# Designing a minibinder against a Monosporascus protein

The target is a heterokaryon incompatibility domain-containing protein from Monosporascus.

Target sequence: MPQGFQHVPLKLDRGIRVLDLLPSRKRGAPLQCKTREVRLGGRKVRYEALSYVWGARTGDCPIVCNDQELLVTPSCRDALIQLRRSFRIRTLWIDAICIDQSDSGAPERNEQVMLMGLIYHNATRVWKIISMLTKAGRSS

Starting binder sequence: NIEELFKKFIKSFSKFSGIKIEEVEEFFKKFKGFDEEEIEEYAEKHDSPKVYILLRFLRYLRQILQ

Computed backbone of the complex, before any changes:
């Protein structure tokens, strides 16, 4: 049963979290993901980064992250549904999830914010996700 | 130490992006007095990863200042 969301603190020099988005053949299935720490610029570190529409700072859409409930914005939820694969994990970086947004996480957050340029630079792909205002144009 | 955070970010972003430090600083000046809705409107009109990164950093700075 999911509890209030908490990240495991980062431990590595230049460590970042990446998000393994679990596959589902059903578009309407609950979103499930797990995070893991990787060293930025490390060997065999591969992830795709999300660039999506600026929305409200908080969200009310639940997903399951590390077996815990995490609330995300509708834009973030929709982007994850769009990128979720049928049979394979997709490894992503999303600042709203991968950076600890809690008050107690502020020192870590400041360091992660400093790395954002490099995080996006090292991504294998950056996804631009269409805003809620254009959502009606999506197939579903 | 917000000023230090800002300067470190700008230096790192400038090195990564090839955009001059002065141009990055000038970019942030245009948002003086903007509320969150105005920033959101700008972000929707200016659809690039570099702009997105800059605006996400701006949001984090504003959170620290509150």
């Amino acid at each position: 049963m999911p509890q209030g969301f908490q990240h495991v603190p980062l431990k590595l020099d230049r460590g970042i979290r990446v998000l393994d988005l679990l596959p589902s053949r059903k578009r309407g299935a609950p979103l499930q993901c797990k995070t893991r720490e990787v060293r930025l610029g490390g060997r065999k570190v591969r992830y795709e980064a999300l660039s999506y529409v600026w929305g409200a700072r908080t969200g009310d859409c639940p997903i399951v992250c590390n077996d815990q409930e995490l609330l995300v914005t509708p834009s973030c939820r929709d982007a994850l549904i769009q990128l979720r694969r049928s049979f394979r994990i997709r490894t992503l970086w999303i600042d709203a999830i991968c950076i600890d947004q809690s008050d107690s996480g502020a020192p870590e957050r400041n360091e992660q914010v400093m790395l954002m340029g490099l995080i996006y630079h090292n991504a294998t792909r950056v996804w631009k996700i269409i805003s809620m205002l254009t959502k009606a144009g999506r197939s579903s | 130490n917000i000023e230090e955070l800002f300067k470190k970010f700008i230096k790192s972003f400038s090195k990564f992006s090839g955009i001059k430090i002065e141009e990055v600083e000038e970019f942030f000046k245009k948002f003086k007095g903007f509320d969150e809705e105005e920033i959101e409107e700008y972000a929707e009109k200016h659809d690039s990863p570099k702009v997105y990164i800059l605006l996400r950093f701006l949001r984090y700075l504003r959170q620290i200042l509150q």

All structures and binding effects here are computed predictions that experiments would have to confirm.

## 1. What does Y60Q do to the starting binder?

Y60Q is expected to enhance affinity greatly. In binder helix 4, glutamine keeps tyrosine's hydrogen bond to target D95 and its contacts with V113 and M116, but lets go of Q101 and R109. The binder shifts, bringing its F13 against target M116 and G117, so the slimmer side chain may allow better seating. This variant becomes the reference, the design that substitutions are made on and judged against.

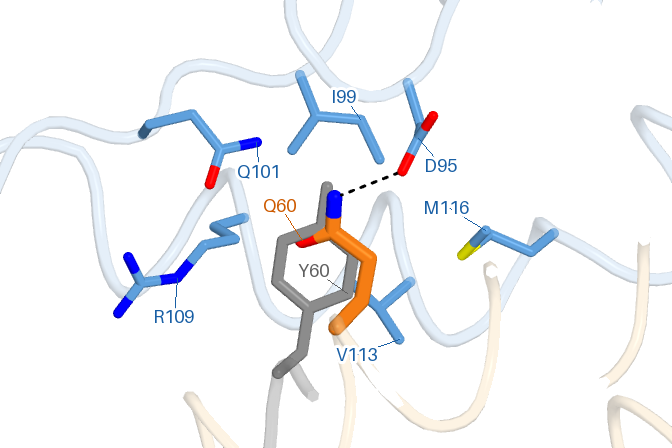
Y60Q, with the old side chain gray, the new one orange, and target residues including D95, V113 and M116 blue. In every panel, a dashed line is a polar contact in that particular model; the discussion ignores those that don't recur across predictions.

## 2. How do Y52H and L55V fare together?

Predicted affinity is about the same with Y52H and L55V. Histidine still meets target S51, V53 and K128, though not Y52 or I130, while valine trades target W54 for V53. The smaller residues seem to preserve enough contact, and the reference stands.

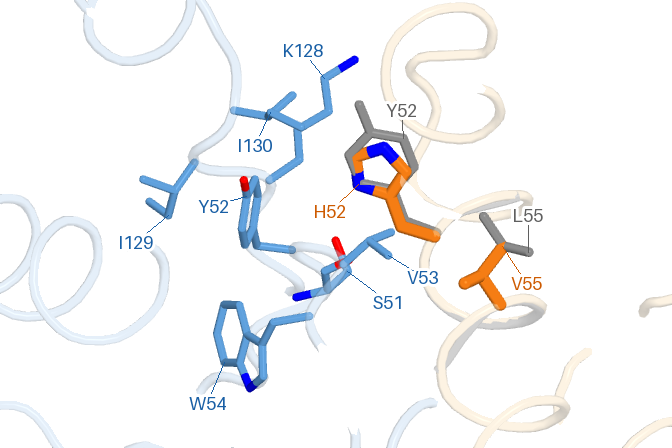
Y52H and L55V beside target S51, V53, W54 and K128.

## 3. What follows from E40W with Q60S?

E40W with Q60S is expected to reduce affinity sharply. Despite its bulk, tryptophan touches target V53 but loses W54. Serine, probably too short, loses target D95 and M116. Either substitution could be responsible, and neither is kept.

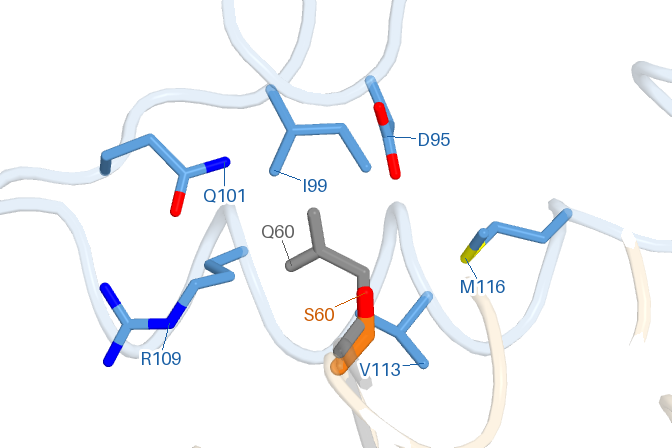
Q60S near target D95, V113 and M116.

## 4. What is the effect of F16Y?

Predicted affinity is far lower with F16Y, which is set aside. In binder helix 1, phenylalanine lies against target G117 and L118 and makes a backbone hydrogen bond to H121; tyrosine only rests against H121. Binder F9 and S12 also lose target M114, suggesting that the added hydroxyl unsettles the helix in this sequence.

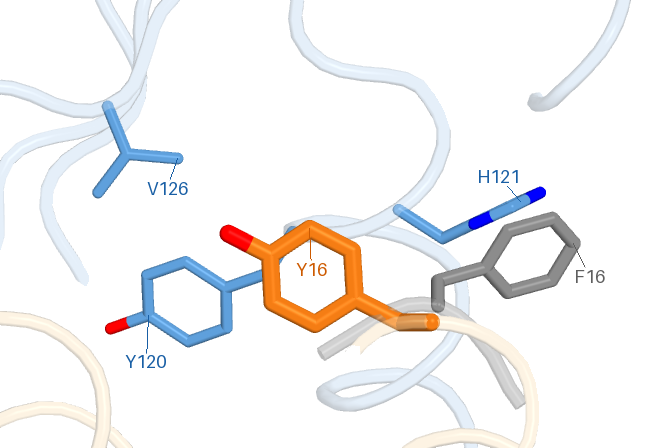
F16Y near target Y120, H121 and V126, with the old binder laid onto the new pose.

## 5. What happens with E40V and P49E?

E40V and P49E are expected to enhance affinity. Valine, in binder helix 3, retains contact with target V53 and W54. In helix 4, proline only grazes target S51 and K128, whereas glutamate reaches V126 on a strand. That added reach may help, though the two effects cannot be separated. Both join the reference.

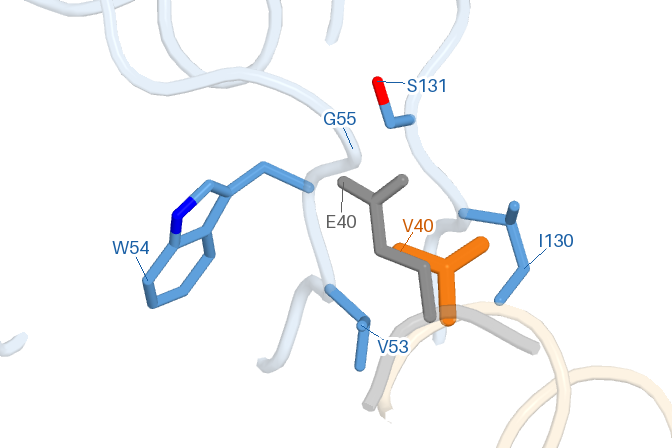
E40V beside target V53, W54 and I130.

## 6. How does E37Y affect binding?

E37Y lowers predicted affinity and is dropped. Glutamate has no lasting target contact, while tyrosine finds target W54 and R138. However, binder V40 and A43 both lose target V53, so the new contacts may come at the expense of helix 3's existing fit.

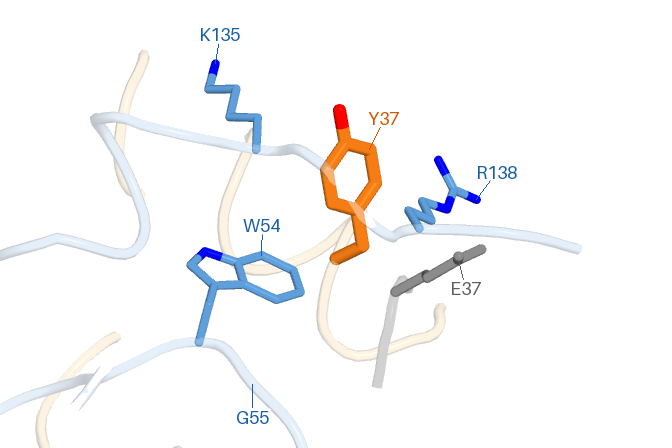
E37Y near target W54 and R138.

## 7. What does I53P do?

I53P is expected to reduce affinity greatly and is not adopted. Proline still touches target Y120, but isoleucine's backbone hydrogen bond to target S51 disappears, and binder E49 loses target V126. With its rigid ring and no amide hydrogen, proline probably distorts helix 4.

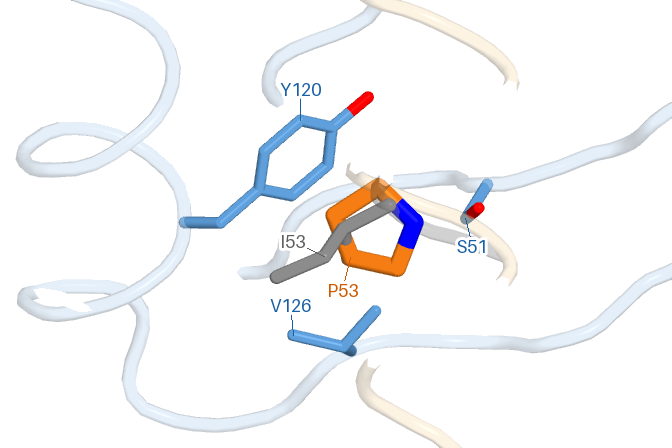
I53P among target S51, Y120 and V126.

## 8. How does a variant with A43V and L61F compare?

Predicted affinity is lower with A43V and L61F, so both are left behind. Binder position 43 still meets target V53, and 61 still only brushes target V113. Binder V40 and E44 lose target V53 and I130, respectively. Valine may crowd helix 3, but phenylalanine could also contribute.

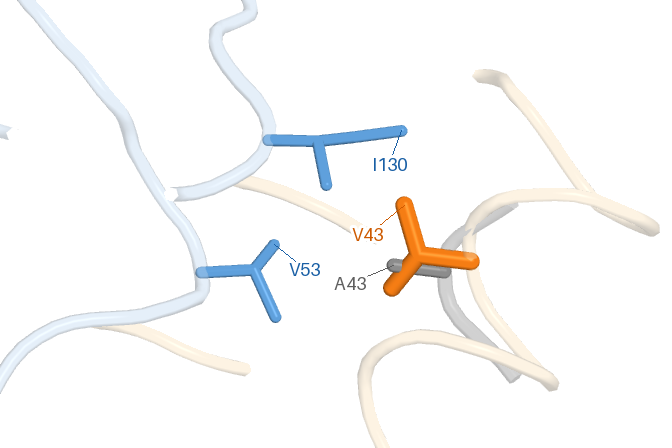
A43V beside target V53 and I130.

## 9. What comes of E37K, E49K and R59Y?

Together, E37K, E49K and R59Y give far lower predicted affinity and are discarded. In the reference, binder E49 touches target V126, R59 lies against target W54, and E37 has no steady partner. The variant cannot be placed reliably on the target, so contacts cannot show whether the charge reversals or the tyrosine matter more.

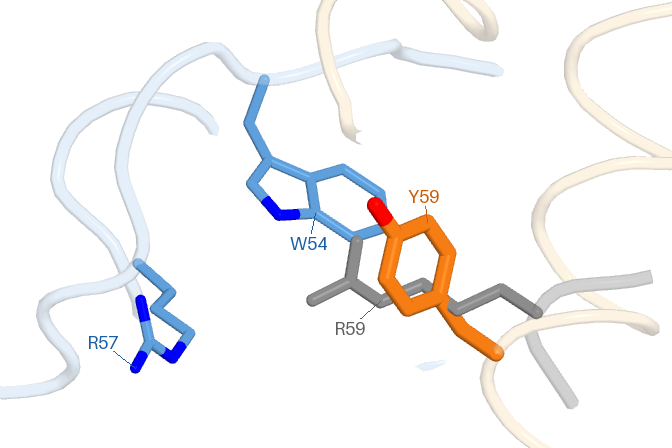
R59Y near target W54 and R57, with the variant laid onto the reference pose.

## 10. What about R56K, R59P and Q60R?

R56K, R59P and Q60R are expected to reduce affinity severely, and none is retained. In the reference, binder R56 forms a salt bridge and Q60 a hydrogen bond with target D95, while R59 meets target W54. The new binding arrangement is uncertain. Disturbed pairing with D95 and a proline within helix 4 are both plausible causes.

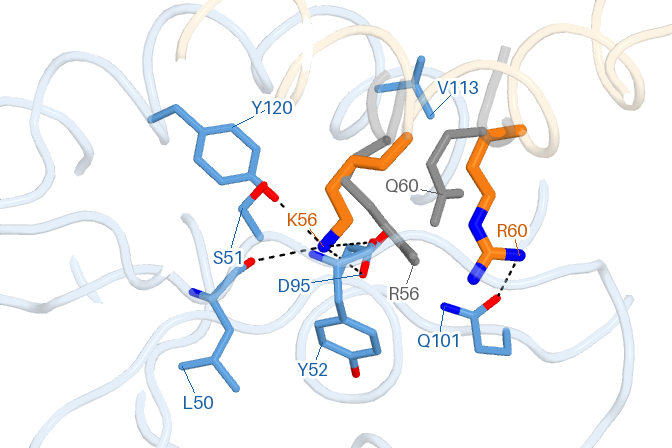
R56K and Q60R with target S51, Y52, D95 and V113.

## 11. Does I39V change anything?

I39V leaves predicted affinity essentially unchanged. Both side chains merely skim target V53, so removing one carbon probably costs little. The reference keeps isoleucine.

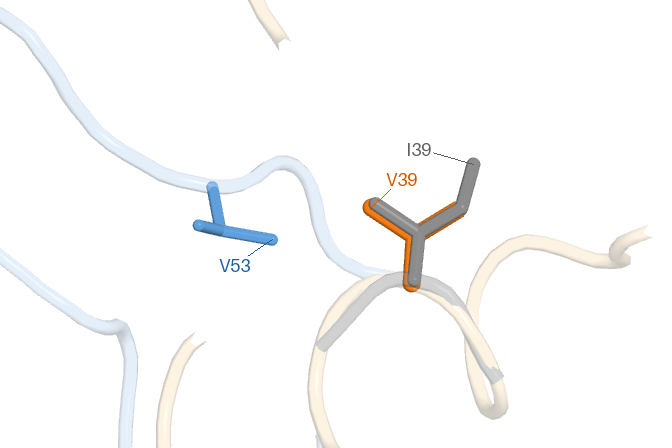
I39V next to target V53.

## 12. How do I53V, L55H and Q60M combine?

With I53V, L55H and Q60M, predicted affinity holds about level, and the reference stays. Valine keeps target Y120 but loses the backbone hydrogen bond to S51, and histidine settles against target V53. Methionine replaces the hydrogen bond to target D95 with packing against D95, I99 and Q101. That bond therefore seems dispensable in this combination.

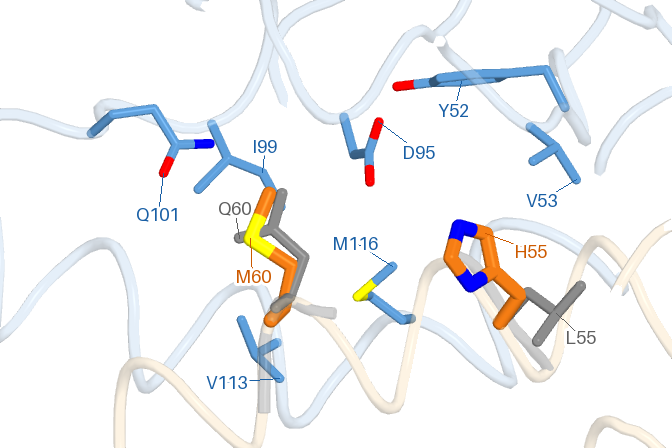
Q60M and L55H with target V53, D95, I99 and Q101.

## 13. What is the result of L61V?

Predicted affinity is similar with L61V, which is not carried forward. Leucine and valine both have only glancing contact with target V113. A few contacts appear elsewhere, including binder I64 with target R109, without evident benefit.

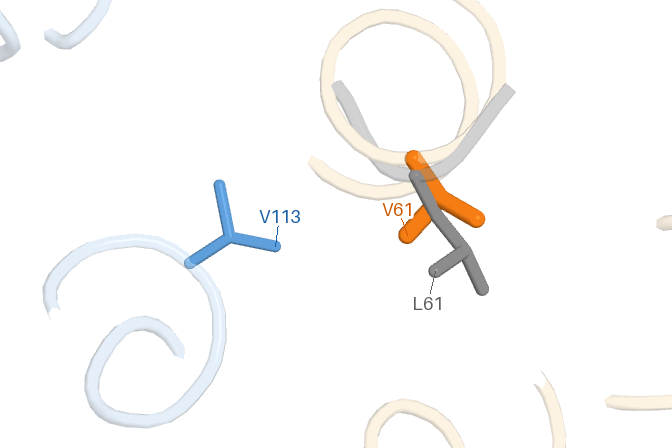
L61V beside target V113.

## 14. What do F9M, F16Y and L55I do together?

F9M, F16Y and L55I are expected to enhance affinity, and all enter the reference. Methionine keeps phenylalanine's contacts with target N110, V113 and M114. Tyrosine lies across target G117, L118 and H121, and isoleucine engages target V53 more fully than leucine.

Since F16Y alone is strongly unfavorable in variant 4, context matters. Flexible methionine may let helix 1 accommodate the tyrosine, but no variant isolates that effect.

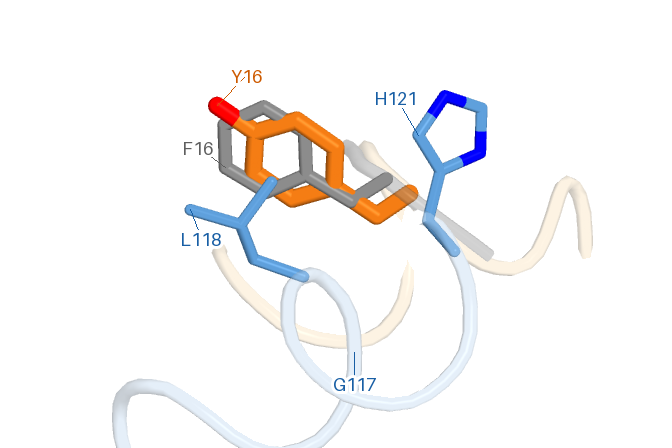
F16Y with target G117, L118 and H121.

## 15. Where do I53V and I64H lead?

I53V and I64H give lower predicted affinity and are not kept. Valine gains a backbone hydrogen bond to target S51 but loses V126, while histidine turns a faint contact with target N110 into a hydrogen bond. Binder Y16 also loses target H121. The lost packing may outweigh the new bonds.

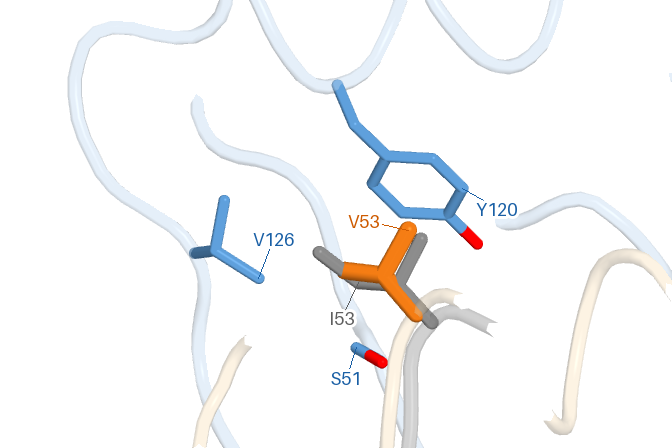
I53V near target S51, Y120 and V126.

## 16. How does D47N with Q60R perform?

D47N with Q60R is expected to reduce affinity, so the reference is unchanged. Arginine gains a salt bridge to target D95 and a hydrogen bond to Q101. In the binder loop, asparagine replaces a salt bridge to target K128 with hydrogen bonds. The cost may lie in that lost charge pair or in arginine's bulk.

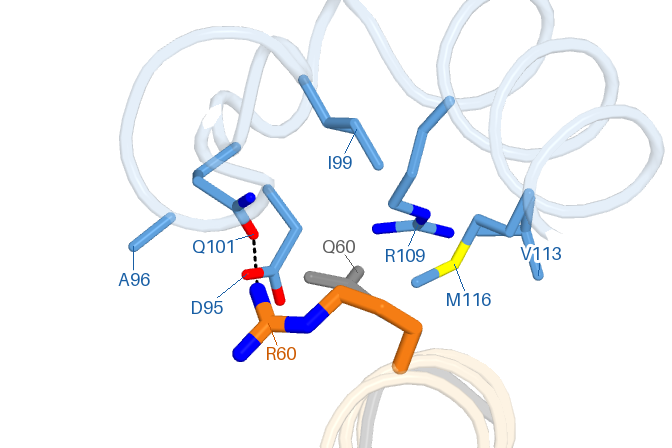
Q60R among target D95, Q101, V113 and M116.

## 17. Do V51T and R59T make a difference?

Predicted affinity hardly moves with V51T and R59T, and neither is adopted. Binder position 51 has no stable target contact before or after. T59 gives up arginine's hydrogen bond to the target V53 backbone and its contact with G55. New helix 3 contacts, including binder V40 with target V53 and M132, may compensate.

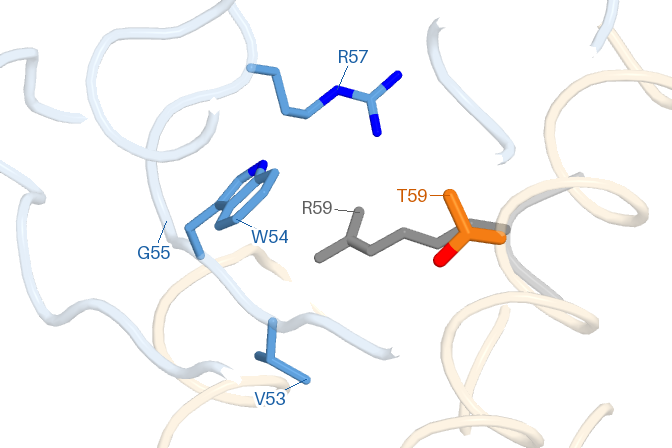
R59T near target V53, W54, G55 and R57.

## 18. What happens with S12A, V40I and D47F?

Predicted affinity is far lower with S12A, V40I and D47F. Alanine cannot make serine's hydrogen bond to the target M114 backbone, isoleucine loses a light touch on target V53, and phenylalanine removes the salt bridge to target K128. Losing both polar anchors is a likely cause, though individual contributions are unknown.

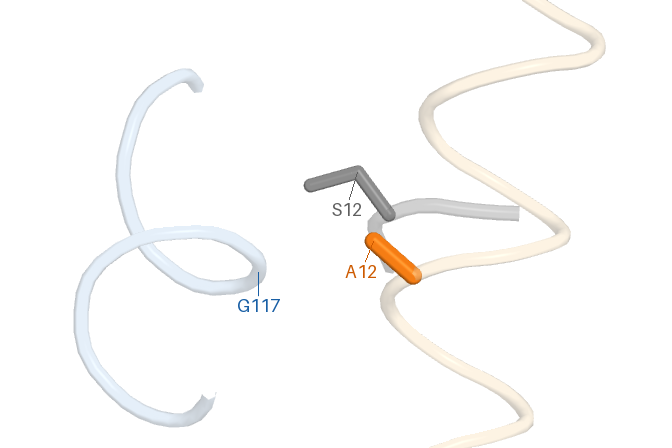
S12A near target G117, with the old binder laid onto the new pose.

## What does this target want from a binder?

The best design overall is variant 14, carrying F9M, F16Y, E40V, P49E, L55I and Y60Q. Its predicted affinity is far higher than the starting binder's, and its interface is modelled with confidence.

Final binder sequence: NIEELFKKMIKSFSKYSGIKIEEVEEFFKKFKGFDEEEIVEYAEKHDSEKVYILIRFLRQLRQILQ

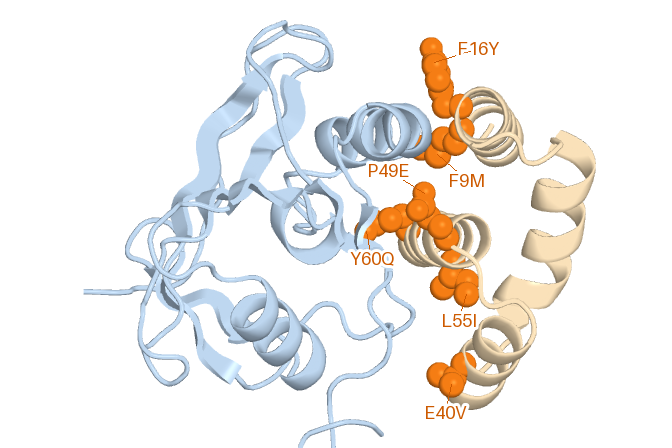
The final complex, with the target pale blue, the binder pale orange and side chains that differ from the start as orange spheres.

The predictions favor a binder whose helix 4 spans the target's S51 to G55 stretch, D95 and the helical face from V113 to Y120. Binder Y52, I53, I55 and F57 supply aromatic and aliphatic packing, R56 pairs with target D95, and E49 reaches target V126. The clearest preference is for glutamine over tyrosine at binder position 60. A medium-sized, flexible side chain seems to suit it: methionine is tolerated in combination, while serine and arginine appear only in unfavorable combinations.

In binder helix 1, the predictions favor M9 and Y16 against the target's N110 to H121 surface, with Y16 succeeding only alongside M9 and I55. They also favor keeping a small hydrogen-bond donor at binder position 12 and an acid at 47, opposite target K128. Binder positions 39 and 61 tolerate a smaller valine. The computed results argue against proline within helix 4 and extra bulk along helix 3, even where that bulk creates new contacts.